# Fitting a nanobody to the helical surface of FliS

How does a binder cover a surface where oily side chains sit between charged ones? Burying hydrocarbon is generally favorable, but taking water away from a charge is costly unless a polar partner replaces it. A helical, glutamate-rich site on the flagellar protein FliS, from a Syntrophomonadaceae bacterium, poses this problem for a nanobody. All structures and outcomes here are computed predictions, with nothing measured in a laboratory.

Target sequence: MSSQVTNCYRAILAQVNHLDSIYQPKSHLKELYIDLTELAYCLLEQNEEHAYLGIEQMYKSLEEVGKQVSLNRARQKEIDYILGEIKTHLEFLAMQLHTHPFSTRSTAFHVTSRNISGL

Starting nanobody: QVQLQESGGGLVQAGGSLRLSCAASGSDISLRAVTWYRQAPGKQREWVATMVGDLFLDYASSVEGRFTLSRDNAKNTVYLQMNSLKPEDTAVYYCNLRIFGVKYWGQGTQVTVSS

The two are predicted to dock like this:
Amino acid sequence: MSSQVTNCYRAILAQVNHLDSIYQPKSHLKELYIDLTELAYCLLEQNEEHAYLGIEQMYKSLEEVGKQVSLNRARQKEIDYILGEIKTHLEFLAMQLHTHPFSTRSTAFHVTSRNISGL
Amino acid sequence: QVQLQESGGGLVQAGGSLRLSCAASGSDISLRAVTWYRQAPGKQREWVATMVGDLFLDYASSVEGRFTLSRDNAKNTVYLQMNSLKPEDTAVYYCNLRIFGVKYWGQGTQVTVSS
Repeated sequence: MSSQVTNCYRAILAQVNHLDSIYQPKSHLKELYIDLTELAYCLLEQNEEHAYLGIEQMYKSLEEVGKQVSLNRARQKEIDYILGEIKTHLEFLAMQLHTHPFSTRSTAFHVTSRNISGL
Repeated sequence: QVQLQESGGGLVQAGGSLRLSCAASGSDISLRAVTWYRQAPGKQREWVATMVGDLFLDYASSVEGRFTLSRDNAKNTVYLQMNSLKPEDTAVYYCNLRIFGVKYWGQGTQVTVSS
């Protein structure tokens, strides 16, 4: 697993922990943490298809976390910033997996950003 | 095949303690989400506590401060230490393991707290 993928995952984890320090109630972050550990398994197993599904699942969980504004109104700007940072790192992680798939040494399988623009 | 075996339930007086075990086979649990639920007769299953690897640990407010989750990775086992037990804690306790959205359940272990 590349250092760039590892660094992205660590950045996401750091931001989720930052969110956890201010978000109420903490129990609403359970699904996000589950998604994060399942993503880690996918990355360690070098399973691109499952890693993409894990990223998609994290987006869904982030959307649900963002909908709980009434419980977190006083900290809403801070929460929105952190959610945006997590999404940014998820986009970068997806791009890294896309441009440097786990089987990047295979000359028989090449994917370019233009061929994938419809994603 | 993934299997879970709960143990450690029993009859205990109020104020006493029990330690429940959830032994897993067929999957390593060190980074997995392991959850304890309980179900009293005639009630819906109630969330008790969740441990997600080293990243997340949370308890229901009704048990916080009295119950403690831990795990022994060498034994592939999660423990629920239950202290200061109350009659309201009487239930069948279930261990749950989640792997990529699939939930695996044990058979449950009965905890009965007498006054």

Numbering runs sequentially along each chain, without an antibody numbering scheme. All three binding loops, the CDRs, meet the target at the start. In CDR1, L31 and R32 rest on target Y41, and A33 on target I34. In CDR2, T50, V52, L55 and F56 together cover target L13, K30, Y33, I34 and T37. In CDR3, R98 meets target E31 and I34, while F100 meets target E38 and C42.

Each trial mutates the parent, meaning the best design so far, and is compared with it.

## Trial 1: I99V

Let's talk about I99V. It doesn't change predicted binding. This CDR3 residue only grazes target E38 as either isoleucine or valine, so the lost carbon probably contributes little. The parent keeps I99.

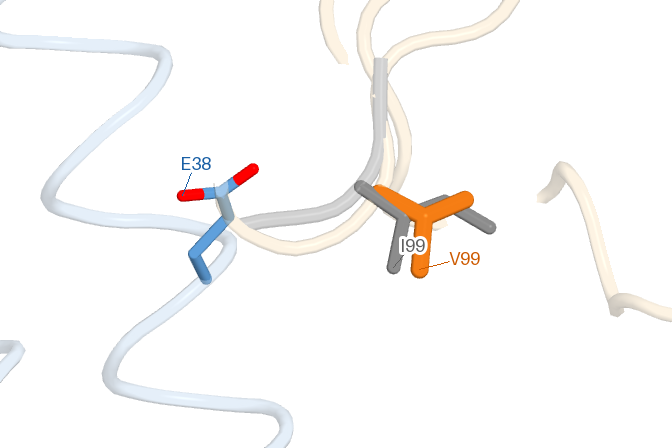
I99V near target E38, with the old side chain gray, the new one orange and target residues blue. Each close-up shows one of several predicted models, with close polar atoms joined by dashes; the text follows the consensus of the predictions, so the two can differ.

## Trial 2: F56W

According to the prediction, F56W makes the binder no better or worse at holding the target. In CDR2, phenylalanine lies against target K30 and Y33; tryptophan keeps both and adds S27. Binder L31 and D54 also gain contacts with target V111 through S113. More contacts need not mean a better design, and F56 stays.

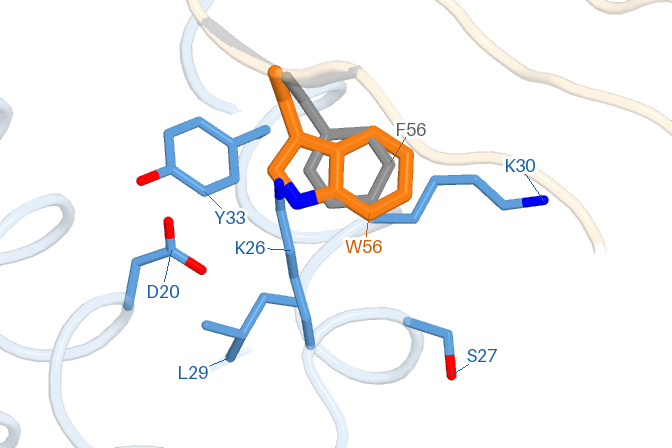
F56W with target residues including S27, K30 and Y33.

## Trial 3: R98H

Taken on its own, R98H appears to strongly disfavor predicted binding. Arginine forms a salt bridge with target E31 and lies against I34, whereas the histidine variant cannot be placed reliably. Histidine is shorter and mostly neutral, so it plausibly loses both reach and charge. R98 stays.

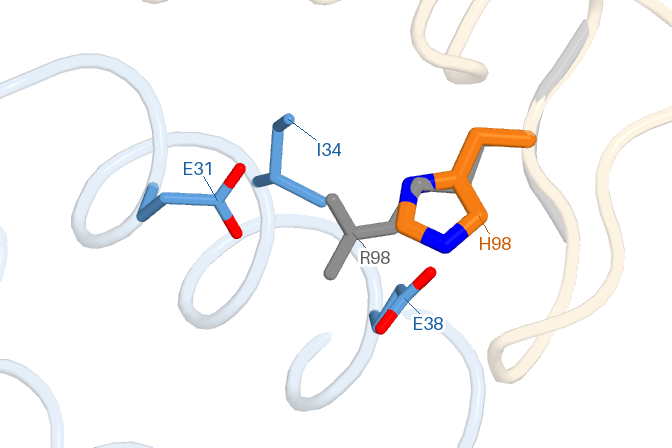
R98H laid onto the parent's pose, beside target E31, I34 and E38.

## Trial 4: R98K

When you put R98K into the binder, predicted affinity falls. Arginine's contacts with target E31 and I34 give way to an uncertain pose, and the mutation is dropped. Since lysine is also positive, the result suggests that arginine's length or its flat, hydrogen-bonding guanidinium group matters too.

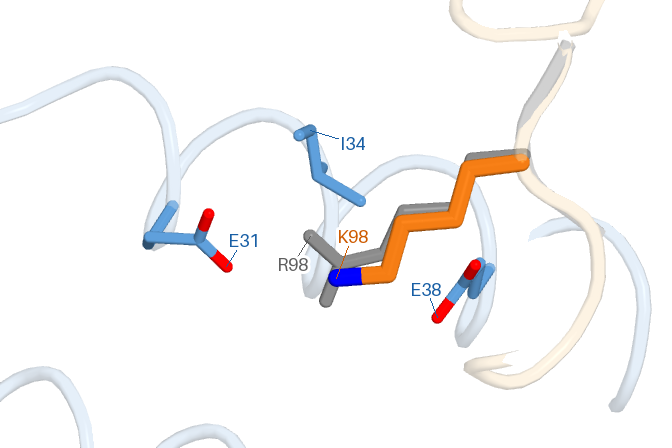
R98K laid onto the parent's pose, beside target E31, I34 and E38.

## Trial 5: R98I

The expected effect of R98I is that binding gets weaker. Isoleucine could in principle touch target I34, but it cannot replace the salt bridge to E31. With no dependable pose for the variant, that explanation remains an inference. The parent is unchanged.

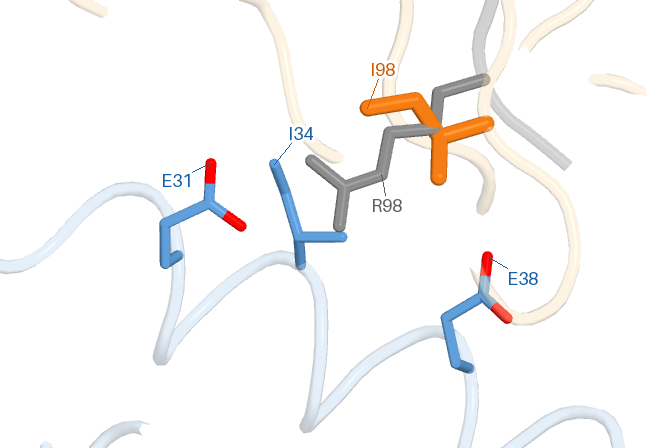
R98I with target E31, I34 and E38.

## Trial 6: I99H

Let's talk about I99H. It leaves computed binding about the same. The faint contact with target E38 disappears, and the binder adopts a different pose, so similar outcomes need not mean similar structures. The parent retains isoleucine.

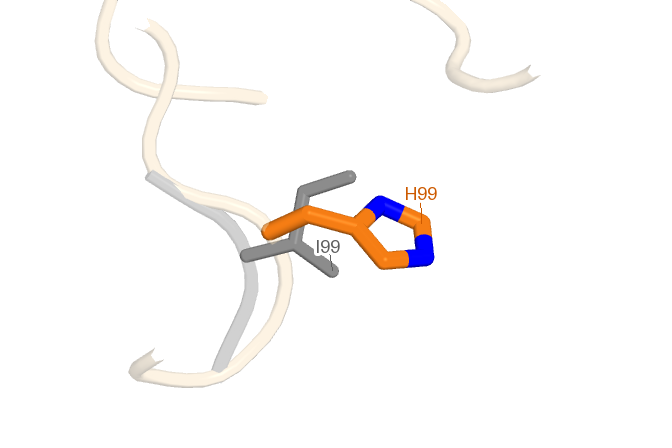
I99H, with no target residue close enough to draw.

## Trial 7: T50W

According to the prediction, T50W leaves the binder's hold about the same. In CDR2, threonine touches target K30, and tryptophan reaches I34 as well. The pose shifts: among other changes, binder R32 trades target Y41 for a salt bridge with E38, and binder L55 leaves target L13 and Y33. Gains and losses may cancel, and T50 stays.

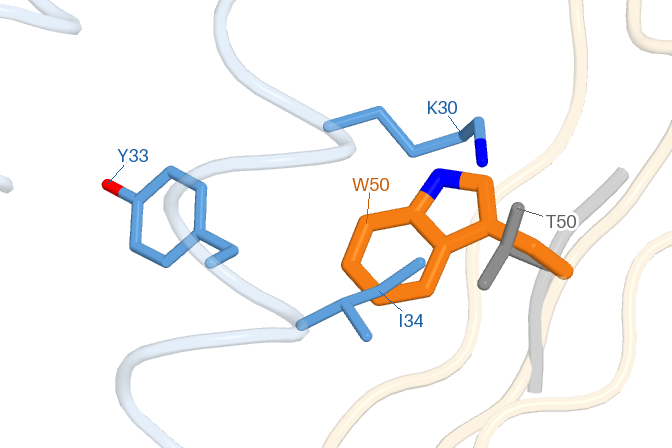
T50W with target K30, Y33 and I34.

## Trial 8: A33L

Taken on its own, A33L is predicted to disfavor binding greatly. The alanine methyl in CDR1 sits against target I34, and with leucine no reliable pose emerges. Leucine suits an oily neighbor chemically, so the likely difficulty is lack of room. The mutation is dropped.

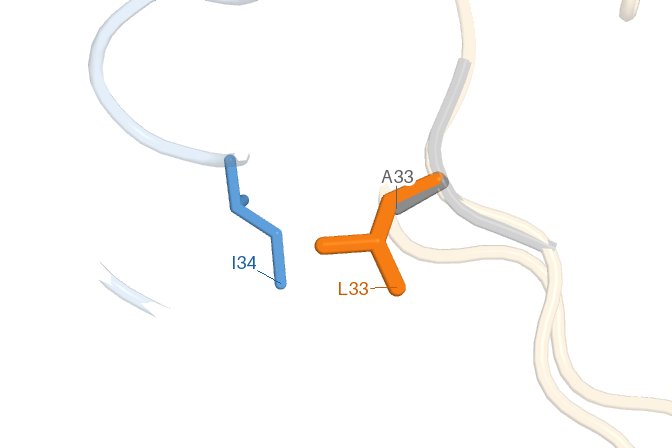
A33L laid onto the parent's pose, beside target I34.

## Trial 9: R98N

When you put R98N into the binder, modelled affinity falls, and the pose becomes uncertain. Asparagine can make hydrogen bonds, but it is short and neutral, probably a poor substitute for an arginine that spans target I34 and E31. R98 stays.

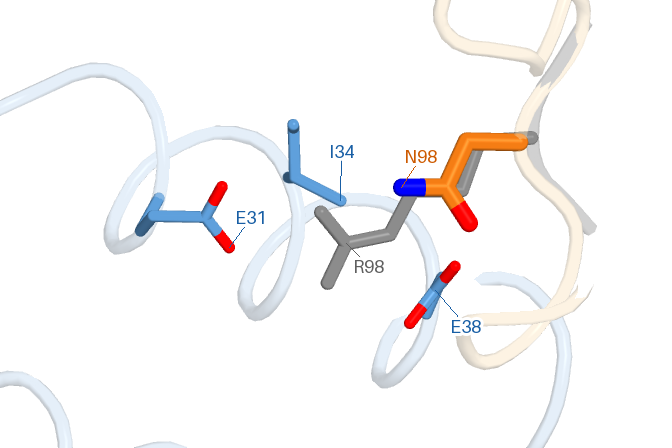
R98N laid onto the parent's pose, beside target E31, I34 and E38.

## Trial 10: A33G

The expected effect of A33G is that binding gets stronger. Glycine only brushes target I34, where alanine rests against it, but binder W47 in the framework now reaches target S27, and binder R98 gains a salt bridge with target E38. Removing the methyl may let the surrounding surface settle more comfortably against the helix. A33G is carried forward in the new parent.

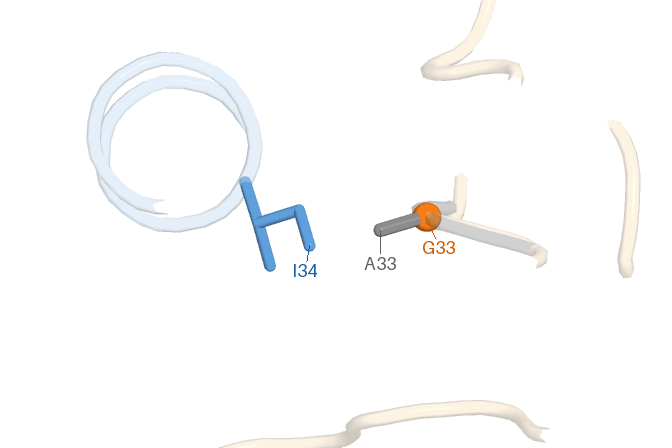
A33G beside target I34.

## Trial 11: V52F

Let's talk about V52F. It hurts predicted binding. In CDR2, valine covers target Y33, I34 and T37; phenylalanine covers I34, T37 and E38. Other contacts rearrange, with binder D58 gaining a salt bridge to target K30 and binder R32 losing target Y41. The ring may be too bulky here, and V52 stays.

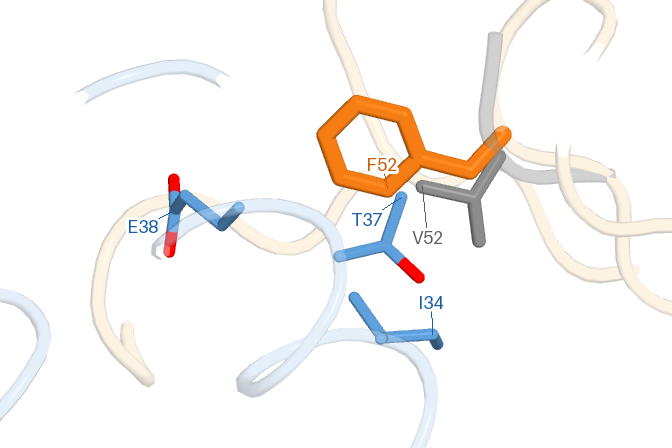
V52F with target I34, T37 and E38.

## Trial 12: G33T

According to the prediction, G33T makes the binder far worse at holding the target. Glycine's light touch on target I34 gives way to an unresolved pose. Threonine and leucine differ in polarity yet both fare badly, which points to size as the problem. G33 stays.

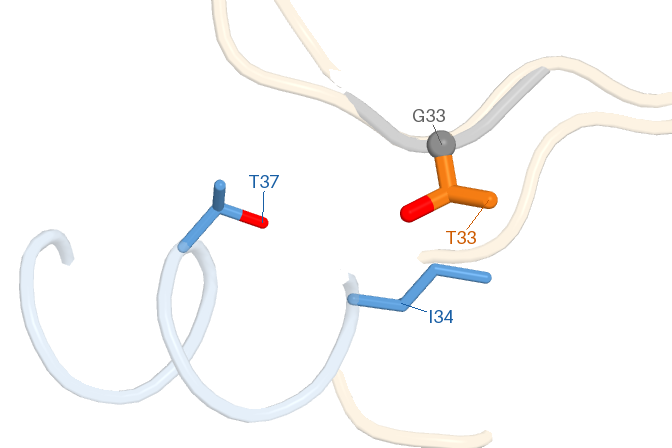
G33T laid onto the parent's pose, beside target I34 and T37.

## Trial 13: V52W

Taken on its own, V52W appears to sharply disfavor modelled binding. Valine fits against target Y33, I34 and T37, but the tryptophan variant has no trustworthy placement. A larger penalty for a larger ring is consistent with crowding. The parent keeps valine.

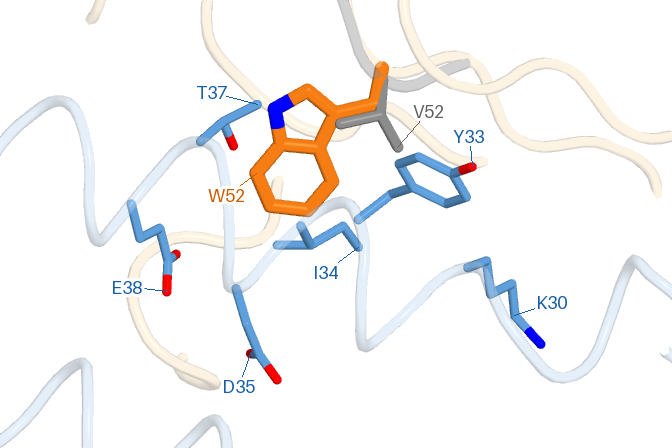
V52W laid onto the parent's pose, with target residues including Y33, I34 and T37.

## Trial 14: R98L

When you put R98L into the binder, predicted affinity falls steeply. In this parent, arginine lies on target I34 and forms salt bridges with D35 and E38. Leucine yields no reliable pose, plausibly because it offers those acids no partner. It is not kept.

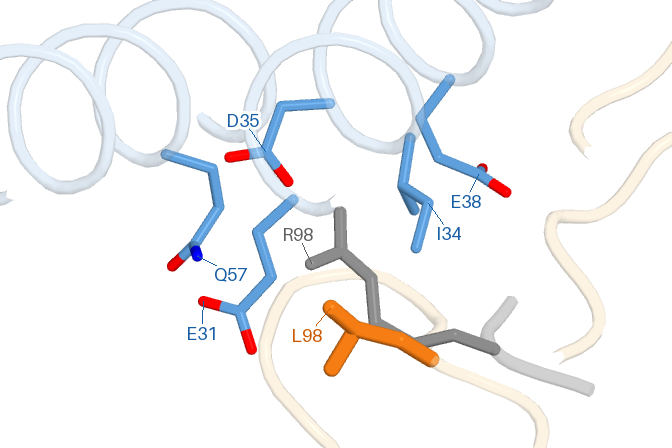
R98L with target residues including I34, D35 and E38.

## Trial 15: R32H

The expected effect of R32H is that binding gets much stronger. In CDR1, arginine leans on target Y41, whereas histidine sits against target E38 and hydrogen-bonds to it. The pose shifts: binder V52 moves off target Y33 and gains Y41, binder D54 gains a backbone hydrogen bond with Y41, and binder T50 moves from target K30 to I34.

A compact polar ring may suit this spot while letting CDR2 engage the tyrosine, although the local bond and the wider shift cannot be credited separately. R32H joins A33G in the new parent.

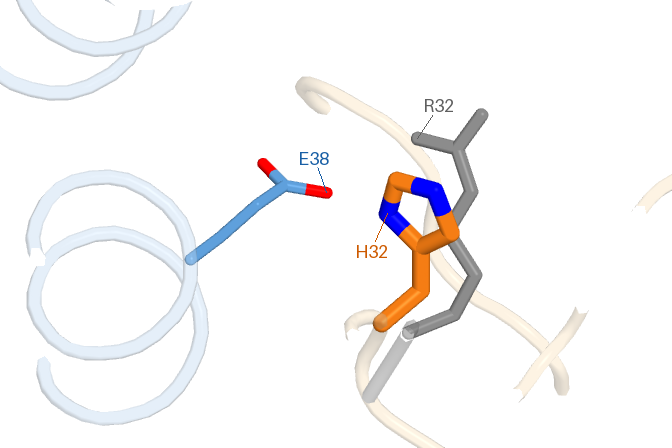
R32H beside target E38.

## Trial 16: D28T

Let's talk about D28T. It makes no clear difference to predicted binding. Neither residue at this CDR1 position keeps a steady contact with the target, which may explain why removing a negative charge brings no benefit despite the acidic site. D28 stays.

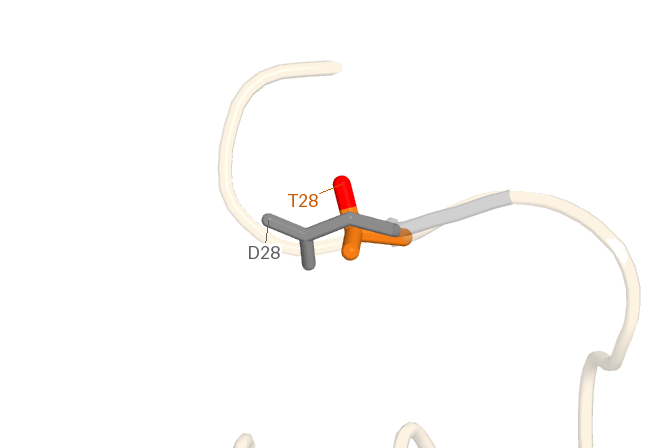
D28T, with no target residue close enough to draw.

## Trial 17: R98N

According to the prediction, R98N makes this parent worse at holding the target too. Arginine now forms salt bridges with target E31 and D35, hydrogen-bonds to S61 and touches I34. Asparagine retains I34 and a hydrogen bond to E31, but loses the salt bridges and S61. Those losses probably explain the decline, and R98 stays.

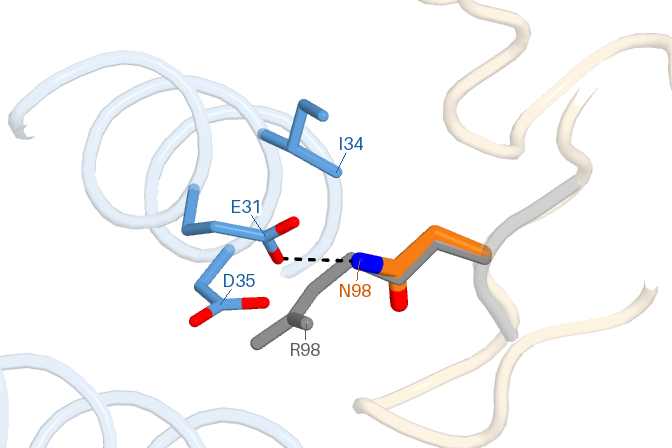
R98N with target E31, I34 and D35.

## Trial 18: F56Y

Taken on its own, F56Y appears binding-neutral in the prediction. Both rings rest on target Y33 and T37, and the added hydroxyl finds no evident partner. The parent keeps phenylalanine.

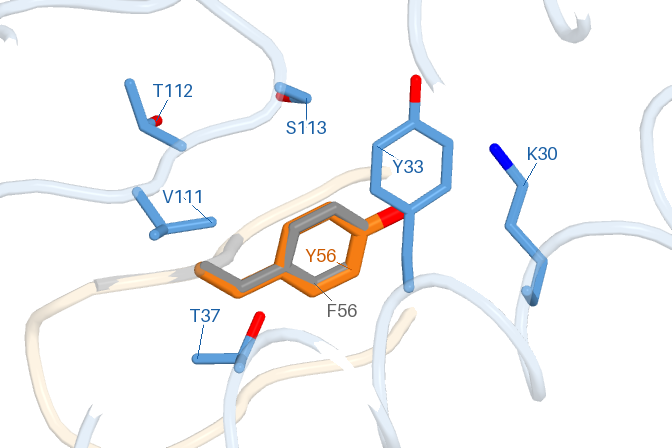
F56Y with target residues including K30, Y33 and T37.

## Trial 19: D58N

When you put D58N into the binder, computed affinity holds. This CDR2 residue loses its salt bridge with target K30 and only skims target I116, which binder F56 now also contacts. The bridge may be worth little, or the new contact may compensate. D58 stays.

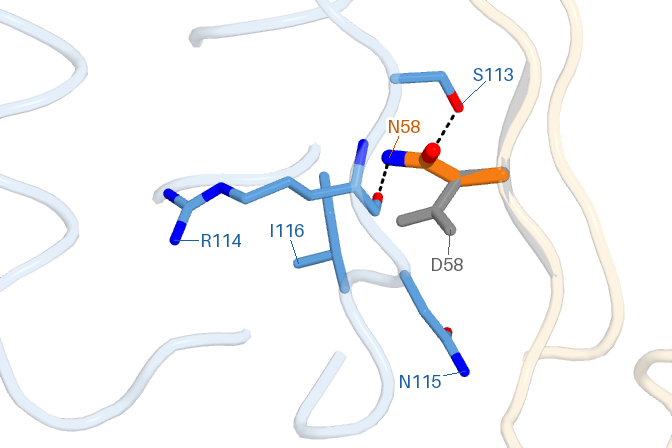
D58N with target S113, R114, N115 and I116.

## The resulting design: R32H/A33G

The best design overall carries R32H/A33G. It is predicted to bind far better than the starting nanobody, and its interface is modelled with confidence.

Final sequence: QVQLQESGGGLVQAGGSLRLSCAASGSDISLHGVTWYRQAPGKQREWVATMVGDLFLDYASSVEGRFTLSRDNAKNTVYLQMNSLKPEDTAVYYCNLRIFGVKYWGQGTQVTVSS

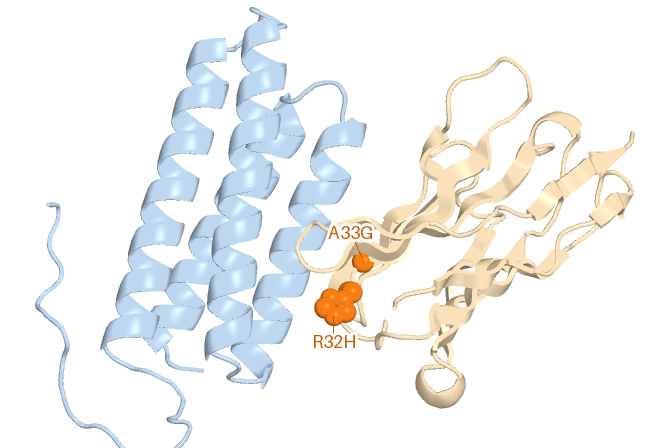
The whole final complex, with the target pale blue, the binder pale orange and the R32H/A33G changes as orange spheres.

## What this target wants from a binder

The predictions favor arginine at binder position 98, where a long, positive side chain can cross target I34 and reach the acids E31 and D35. Every replacement tried fares worse, even lysine. Positive charge is not a universal answer, however: at binder position 32, histidine hydrogen-bonded to target E38 is much preferred to arginine, at least alongside G33.

Near target I34 and T37, the predictions favor compact residues: glycine at binder position 33 and valine at 52. Avoid branched side chains at the former and large aromatic rings at the latter.

Around this center, binder L31 and L55 cover target Y41, binder F100 lies against target E38, C42, H50, L53 and G54, and binder K103 pairs with target E31. These positions are not mutated, so their importance is inferred from structure alone. Binder position 56 accepts each aromatic tried, and the mutations at 28, 50, 58 and 99 make little difference. Overall, the predictions favor well-placed polar partners for the target's acids, with enough room left for its helix to sit close.